Tuning a nanobody against the histidine kinase CheA

The target is the signal transduction histidine kinase CheA from the Patescibacteria group.

Target sequence, possibly a single domain: MVKVDLSGYKNLYLQTAKEYLNKLSVSLDELSRDVSNKEALNNLHIASHSLKSQSQVMNYENVVEICLDIENVSSNALQGVIQLNNDAILNIQKEAGKLREMLKQVQHDN

Starting nanobody, numbered sequentially rather than by an antibody scheme: EVQLVESGGGLVQAGGSLRLFCAASGFTLSGYLVAWLRQAPGKRREWVAMISRRSLLFYADSVKDRFTISRDNAKNTVSLQMNSLKPEDTAIYFCAANRNPDDDPDEQYIHWGQGTQVTVSS

Predicted complex (target, then binder):
């Protein structure tokens, strides 16, 4: 009874979070081909912000912390404080892999 | 009252090493992304290295494997170890601290230091 209600909220979160993570991953793939792609950089920022916001609602602090870091890095790149290079994209891709594992844990913890 | 101060610059022969420090007062660096940038005479400011809030490390291709950025949250500092210095590394080095712009973009968006001179002689 109670578990069914909680499962409904978690399933909606997971569906939405996986969509944002996919957009984040697509943006990183585009950046790996062309680190100067400003549209891809902006999309990375939006996806990380959105995943952060949804994860804050659910109190998944481990997911929030990684998304905040990616959001902060992408924001600094968009504003010209830093310029990303291929090594930076690889590091962010590793962080995205951690997000994917964390979402698997959320799904597994039914 | 909020300050970010660079130190450790100086004159060094090519092939030598220097360690730069970026110290914060009035705020806590652990919540910030910190970058090192440099500006050579007559050139635009360019990014050198960055350490994220989670201590992910990022380097410009020109300094990769020679420079190491590190964070010491207990001392509220970030440092840049510069090895195998070349004359083209001659510049004023700045550190800059930034947090998530969504929270307060005008006041706490970014803090800059005043810079420290590094001169690498042939």

All structures and binding changes here come from a model's prediction of each variant's interface, not from measurement.

Q: What happens with asparagine in place of Arg53, in the nanobody's CDR2 loop?

A: Predicted affinity falls. Arginine forms a salt bridge with the target's Glu65, rests against Leu68 and makes a backbone hydrogen bond with Asp69. Asparagine only grazes Asp69, probably lacking both the reach and the charge this acidic patch favors. The starting design remains the baseline, which changes only when a mutant improves on it.

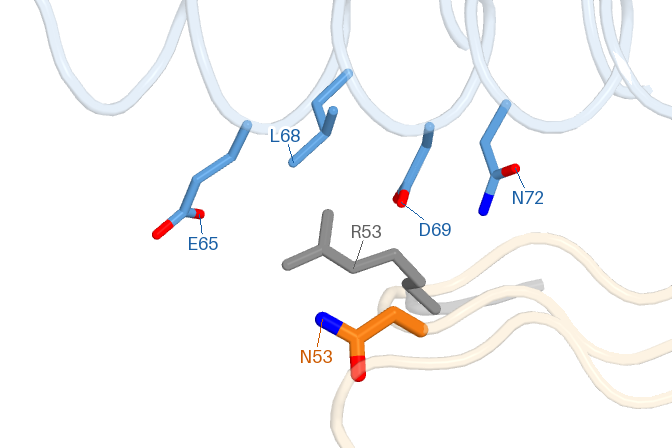
Asparagine (orange) in place of Arg53 (gray), with target Glu65, Leu68 and Asp69 in blue. Throughout, dashed lines are the polar contacts of just the one model drawn; some don't hold up in repeat predictions, and the text doesn't count them.

Q: How does phenylalanine fare in place of Leu56, also in CDR2?

A: The modelled interface deteriorates. Leucine lies against the target's Glu95, and the ring additionally reaches Val73, Asn91 and Ile92. Elsewhere, binder Asp102 loses its hydrogen bond to target His49, so accommodating the ring may shift the nanobody.

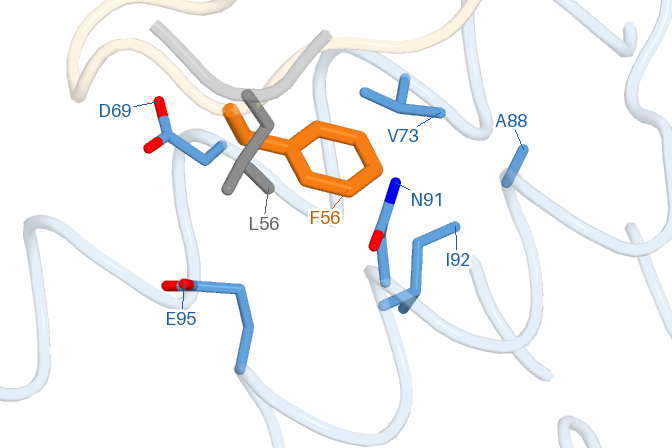
Phenylalanine in place of Leu56, near target Val73, Asn91, Ile92 and Glu95.

Q: What about alanine in place of Ser52 in CDR2, together with aspartate in place of Asn98 and serine in place of Asp102 in CDR3?

A: The combination is predicted to impair binding. The original residues hydrogen-bond to the target's Asp69, Asn76 and His49, respectively. The mutant cannot be placed reliably, so its contacts are unknown, and no single substitution can be blamed.

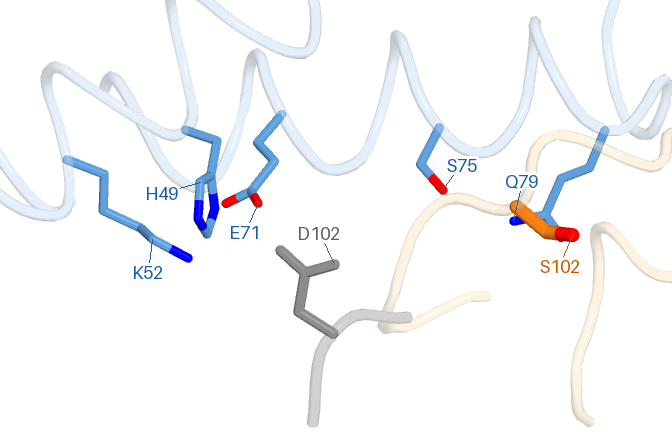
Serine in place of Asp102, overlaid on the baseline pose near target His49 and Glu71.

Q: What does glutamine do in place of Leu33, in CDR1?

A: Predicted affinity is lower. Leucine nestles against the target's Asn72, Val73 and Asn76. A polar amide may suit the valine less well, although the mutant's binding position is too uncertain to show this.

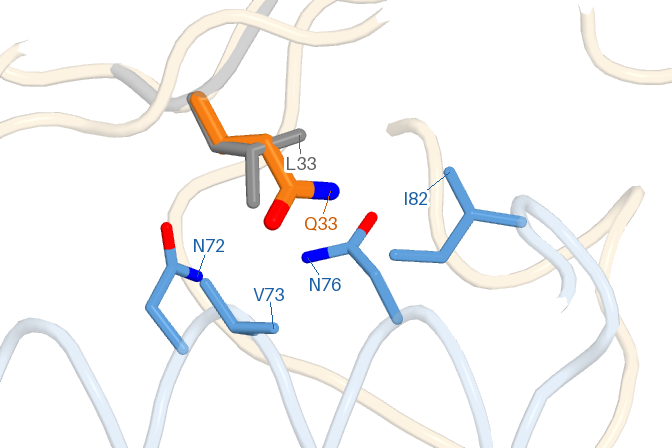
Glutamine in place of Leu33, overlaid on the baseline pose near target Asn72, Val73 and Asn76.

Q: And aspartate in place of Leu33?

A: Predicted affinity falls here too. Aspartate hydrogen-bonds to target Asn76 but gives up leucine's packing. Target Asp69 also gains a salt bridge with binder Arg54 while losing its backbone hydrogen bond with Arg53. Both mutants suggest that position 33 needs a nonpolar surface.

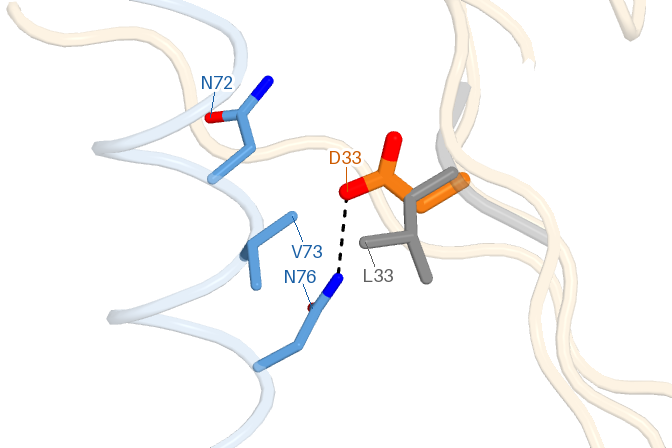
Aspartate in place of Leu33, beside target Asn72, Val73 and Asn76.

Q: What follows from lysine in place of Leu56?

A: The modelled interface deteriorates sharply. Since leucine touches target Glu95, a salt bridge might seem within reach, yet no dependable binding arrangement emerges. Leucine's compact hydrocarbon shape may matter more here than an opposite charge.

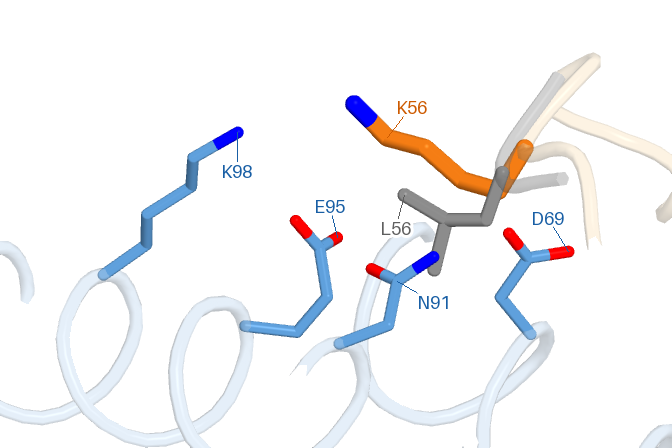
Lysine in place of Leu56, with target Asp69, Glu95 and Lys98.

Q: How does leucine do in place of Phe58, in CDR2?

A: Predicted affinity rises, and this mutant becomes the baseline. Leucine keeps the ring's contact with target Ala88 but lets go of Val73. Binder Ser55 gains hydrogen bonds to target Asp69 and Glu95, and binder Leu56 now meets target Ile92. The smaller side chain may let the loop settle more snugly.

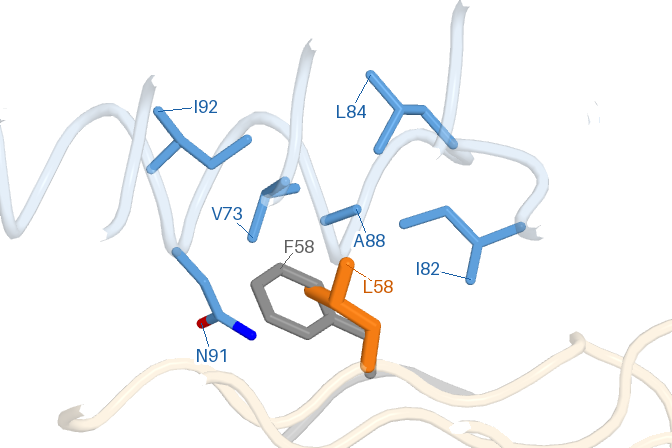
Leucine in place of Phe58, near target Val73, Ala88 and Ile92.

Q: What about phenylalanine in place of the neighboring Tyr59?

A: Predicted affinity is about the same, so tyrosine stays. The hydrogen bond to target Asn85 runs through the backbone and survives removal of the hydroxyl. New CDR3 contacts, including a salt bridge from binder Asp103 to target Lys52, bring no evident benefit.

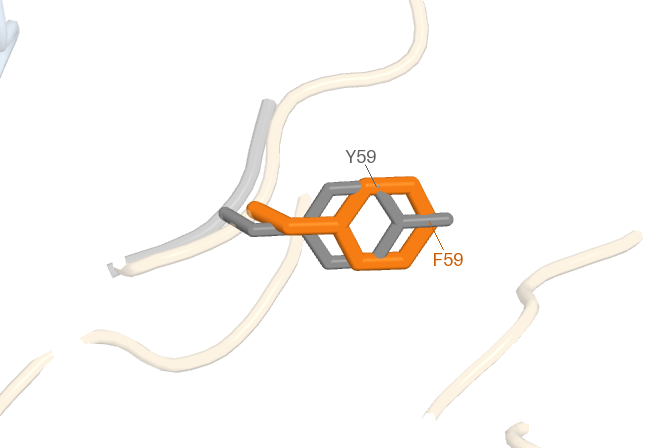
Phenylalanine in place of Tyr59, with no target residue near enough to draw.

Q: What is the effect of glutamate in place of Asp102?

A: The modelled interface holds steady, and aspartate is retained. The longer side chain touches and hydrogen-bonds to the target's His49 and forms a salt bridge with Lys52. Like aspartate, however, it sits near target Glu71, where repulsion may offset those gains.

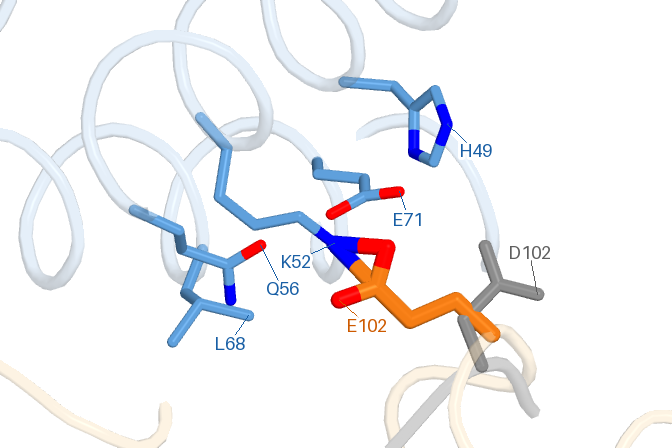
Glutamate in place of Asp102, near target His49, Lys52 and Glu71.

Q: What does aspartate in place of Asn98 do on its own?

A: Predicted affinity hardly moves, so asparagine stays. Aspartate preserves the hydrogen bond to target Asn76, presses against that residue and also bonds to Asn72. Either small polar side chain seems to suit these target amides.

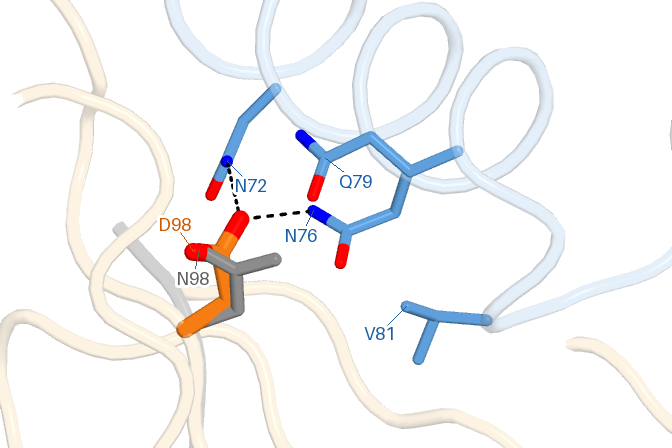
Aspartate in place of Asn98, beside target Asn72 and Asn76.

Q: With Leu58 now in the nanobody, how does phenylalanine fare in place of Leu56?

A: It is again predicted to impair binding. Leucine already touches the target's Asp69, Asn91, Ile92 and Glu95, and the ring adds Val73. But binder Arg53 and Arg54 lose backbone hydrogen bonds with target Asp69, and Arg54 leaves target Ile66. The extra bulk probably displaces the loop.

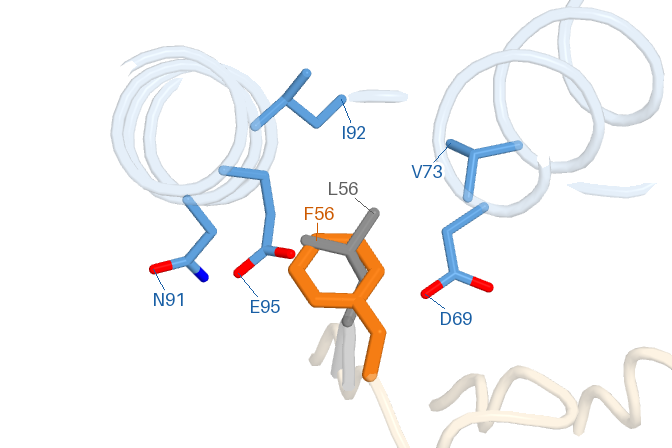
Phenylalanine in place of Leu56, among target Asp69, Val73, Ile92 and Glu95.

Q: What happens in CDR3 with isoleucine in place of Pro105, tyrosine in place of Asp106 and isoleucine in place of Gln108?

A: The modelled interface improves, and all three substitutions enter the baseline. None of the old residues engages the target consistently, nor does Tyr106. Ile105, however, meets target His49, and Ile108 lies against target Ser75 and Gln79. Binder Asn98 gains a hydrogen bond to target Asn72, and binder Asn100 bonds to target Asn72 and Ser75. The isoleucines may anchor the loop, though this mutant cannot separate the contributions.

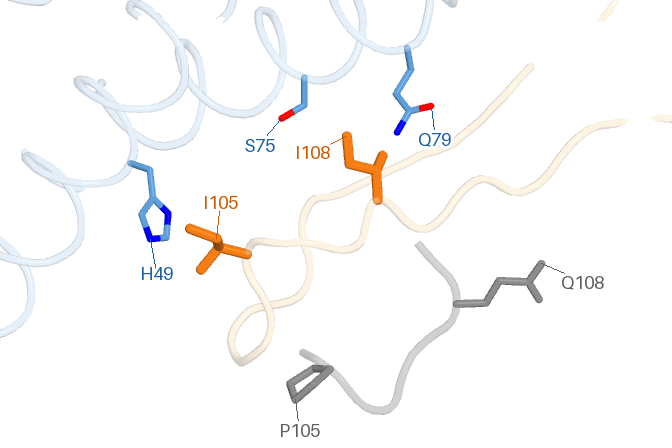
Isoleucines in place of Pro105 and Gln108, near target His49, Ser75 and Gln79, with the old binder overlaid on the new pose.

Q: Back in CDR2, what about leucine in place of Ser52?

A: Predicted affinity is lower. Serine's hydrogen bond to target Asp69 gives way to packing against Asp69 and Val73. Binder Leu33 and Met50 lose touch with that valine, and binder Ser55 loses its backbone bond with the aspartate. Leucine seems to crowd a site suited to a small hydroxyl group.

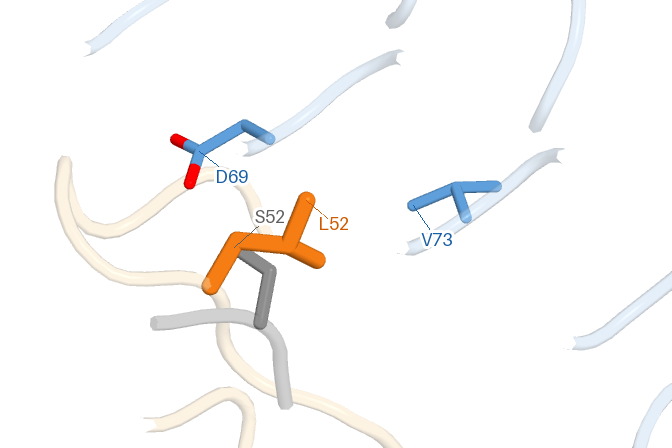
Leucine in place of Ser52, beside target Asp69 and Val73.

Q: How does isoleucine do in place of Asn98?

A: Predicted affinity falls steeply. Asparagine hydrogen-bonds to the target's Asn72 and Asn76, whereas isoleucine merely brushes Asn76 and Val81. Binder Leu33 also loses contact with target Asn76. The likely cause is that a hydrocarbon side chain cannot replace those hydrogen bonds.

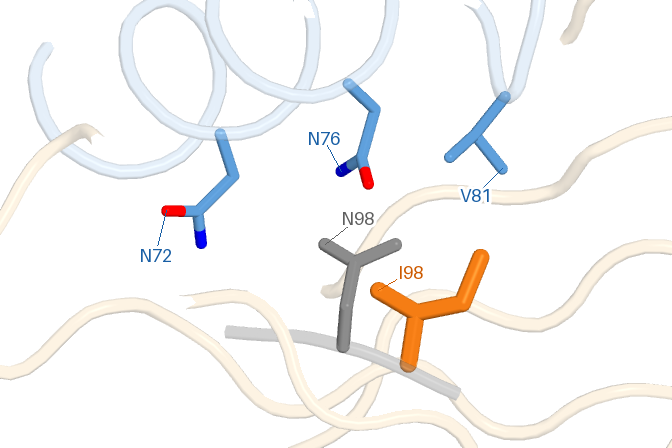
Isoleucine in place of Asn98, near target Asn72, Asn76 and Val81.

Q: What comes of asparagine in place of Ile108?

A: The modelled interface deteriorates greatly. Packing against target Ser75 and Gln79 disappears, and asparagine finds no lasting partner. Binder Asn98, Asn100 and Ile105 also lose their links to target Asn72, Ser75 and His49, respectively. Despite some new packing nearby, this supports the idea that Ile108 steadies CDR3.

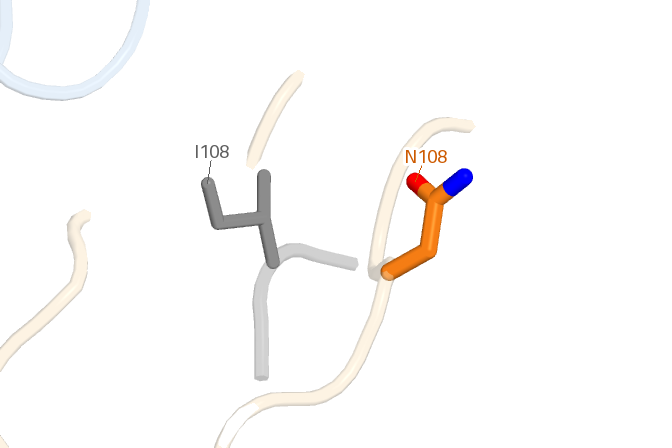
Asparagine in place of Ile108, with the old binder overlaid on the new pose and no target residue near enough to draw.

Q: What does leucine do in place of Asn100, in CDR3?

A: It is predicted to improve binding and joins the baseline. Hydrogen bonds to the target's Asn72 and Ser75 are exchanged for packing against Leu68, Glu71 and Asn72. Covering that leucine and the carbon portions of its polar neighbors apparently outweighs the lost bonds, along with the contacts that binder Leu56 and Ile105 lose with target Asp69 and His49.

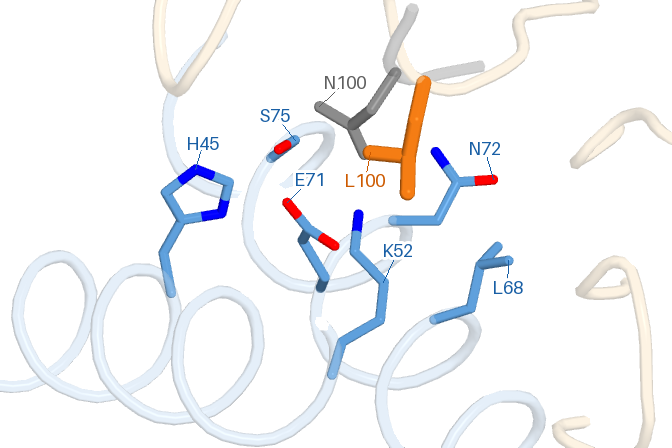
Leucine in place of Asn100, near target Leu68, Glu71, Asn72 and Ser75.

Q: With Leu100 in the loop, what is the effect of isoleucine in place of Asn98?

A: Predicted affinity is again much lower, and asparagine stays. The mutant has no trustworthy placement, but isoleucine's inability to hydrogen-bond with target Asn72 and Asn76 remains a plausible explanation.

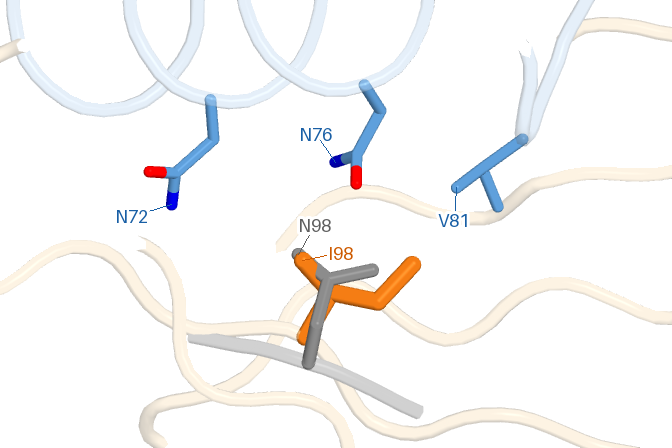
Isoleucine in place of Asn98, with target Asn72, Asn76 and Val81.

The best design overall carries Leu58, Leu100, Ile105, Tyr106 and Ile108. Its interface is modelled with confidence, and its predicted affinity is far higher than the starting nanobody's.

Final sequence: EVQLVESGGGLVQAGGSLRLFCAASGFTLSGYLVAWLRQAPGKRREWVAMISRRSLLLYADSVKDRFTISRDNAKNTVSLQMNSLKPEDTAIYFCAANRLPDDDIYEIYIHWGQGTQVTVSS

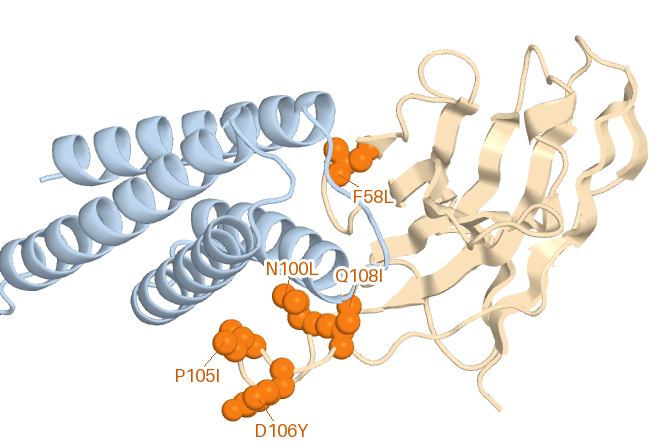
The final complex, with the target in pale blue, the nanobody in pale orange and the substituted side chains as orange spheres.

Against this target, the predictions favor a CDR2 that complements the target's acidic Glu65, Asp69 and Glu95. Binder position 53 suits a long, positive arginine and position 52 a small hydrogen-bonding serine, supported by Arg54 and Ser55, which are not tested by substitution. Leucine is preferred to phenylalanine at both 56 and 58. Binder Trp47 and Met50, also untested, cover target Ile82.

Along the target helix from Leu68 to Gln79, the predictions favor branched nonpolar side chains at binder positions 33, 100 and 108, around a small polar residue at 98 that bonds to target Asn72 and Asn76. They disfavor polar residues at binder positions 33 and 108, bulk at 52, lysine at 56 and isoleucine at 98. Extra contacts alone do not reliably raise predicted affinity, especially when neighboring residues lose their hydrogen bonds in exchange.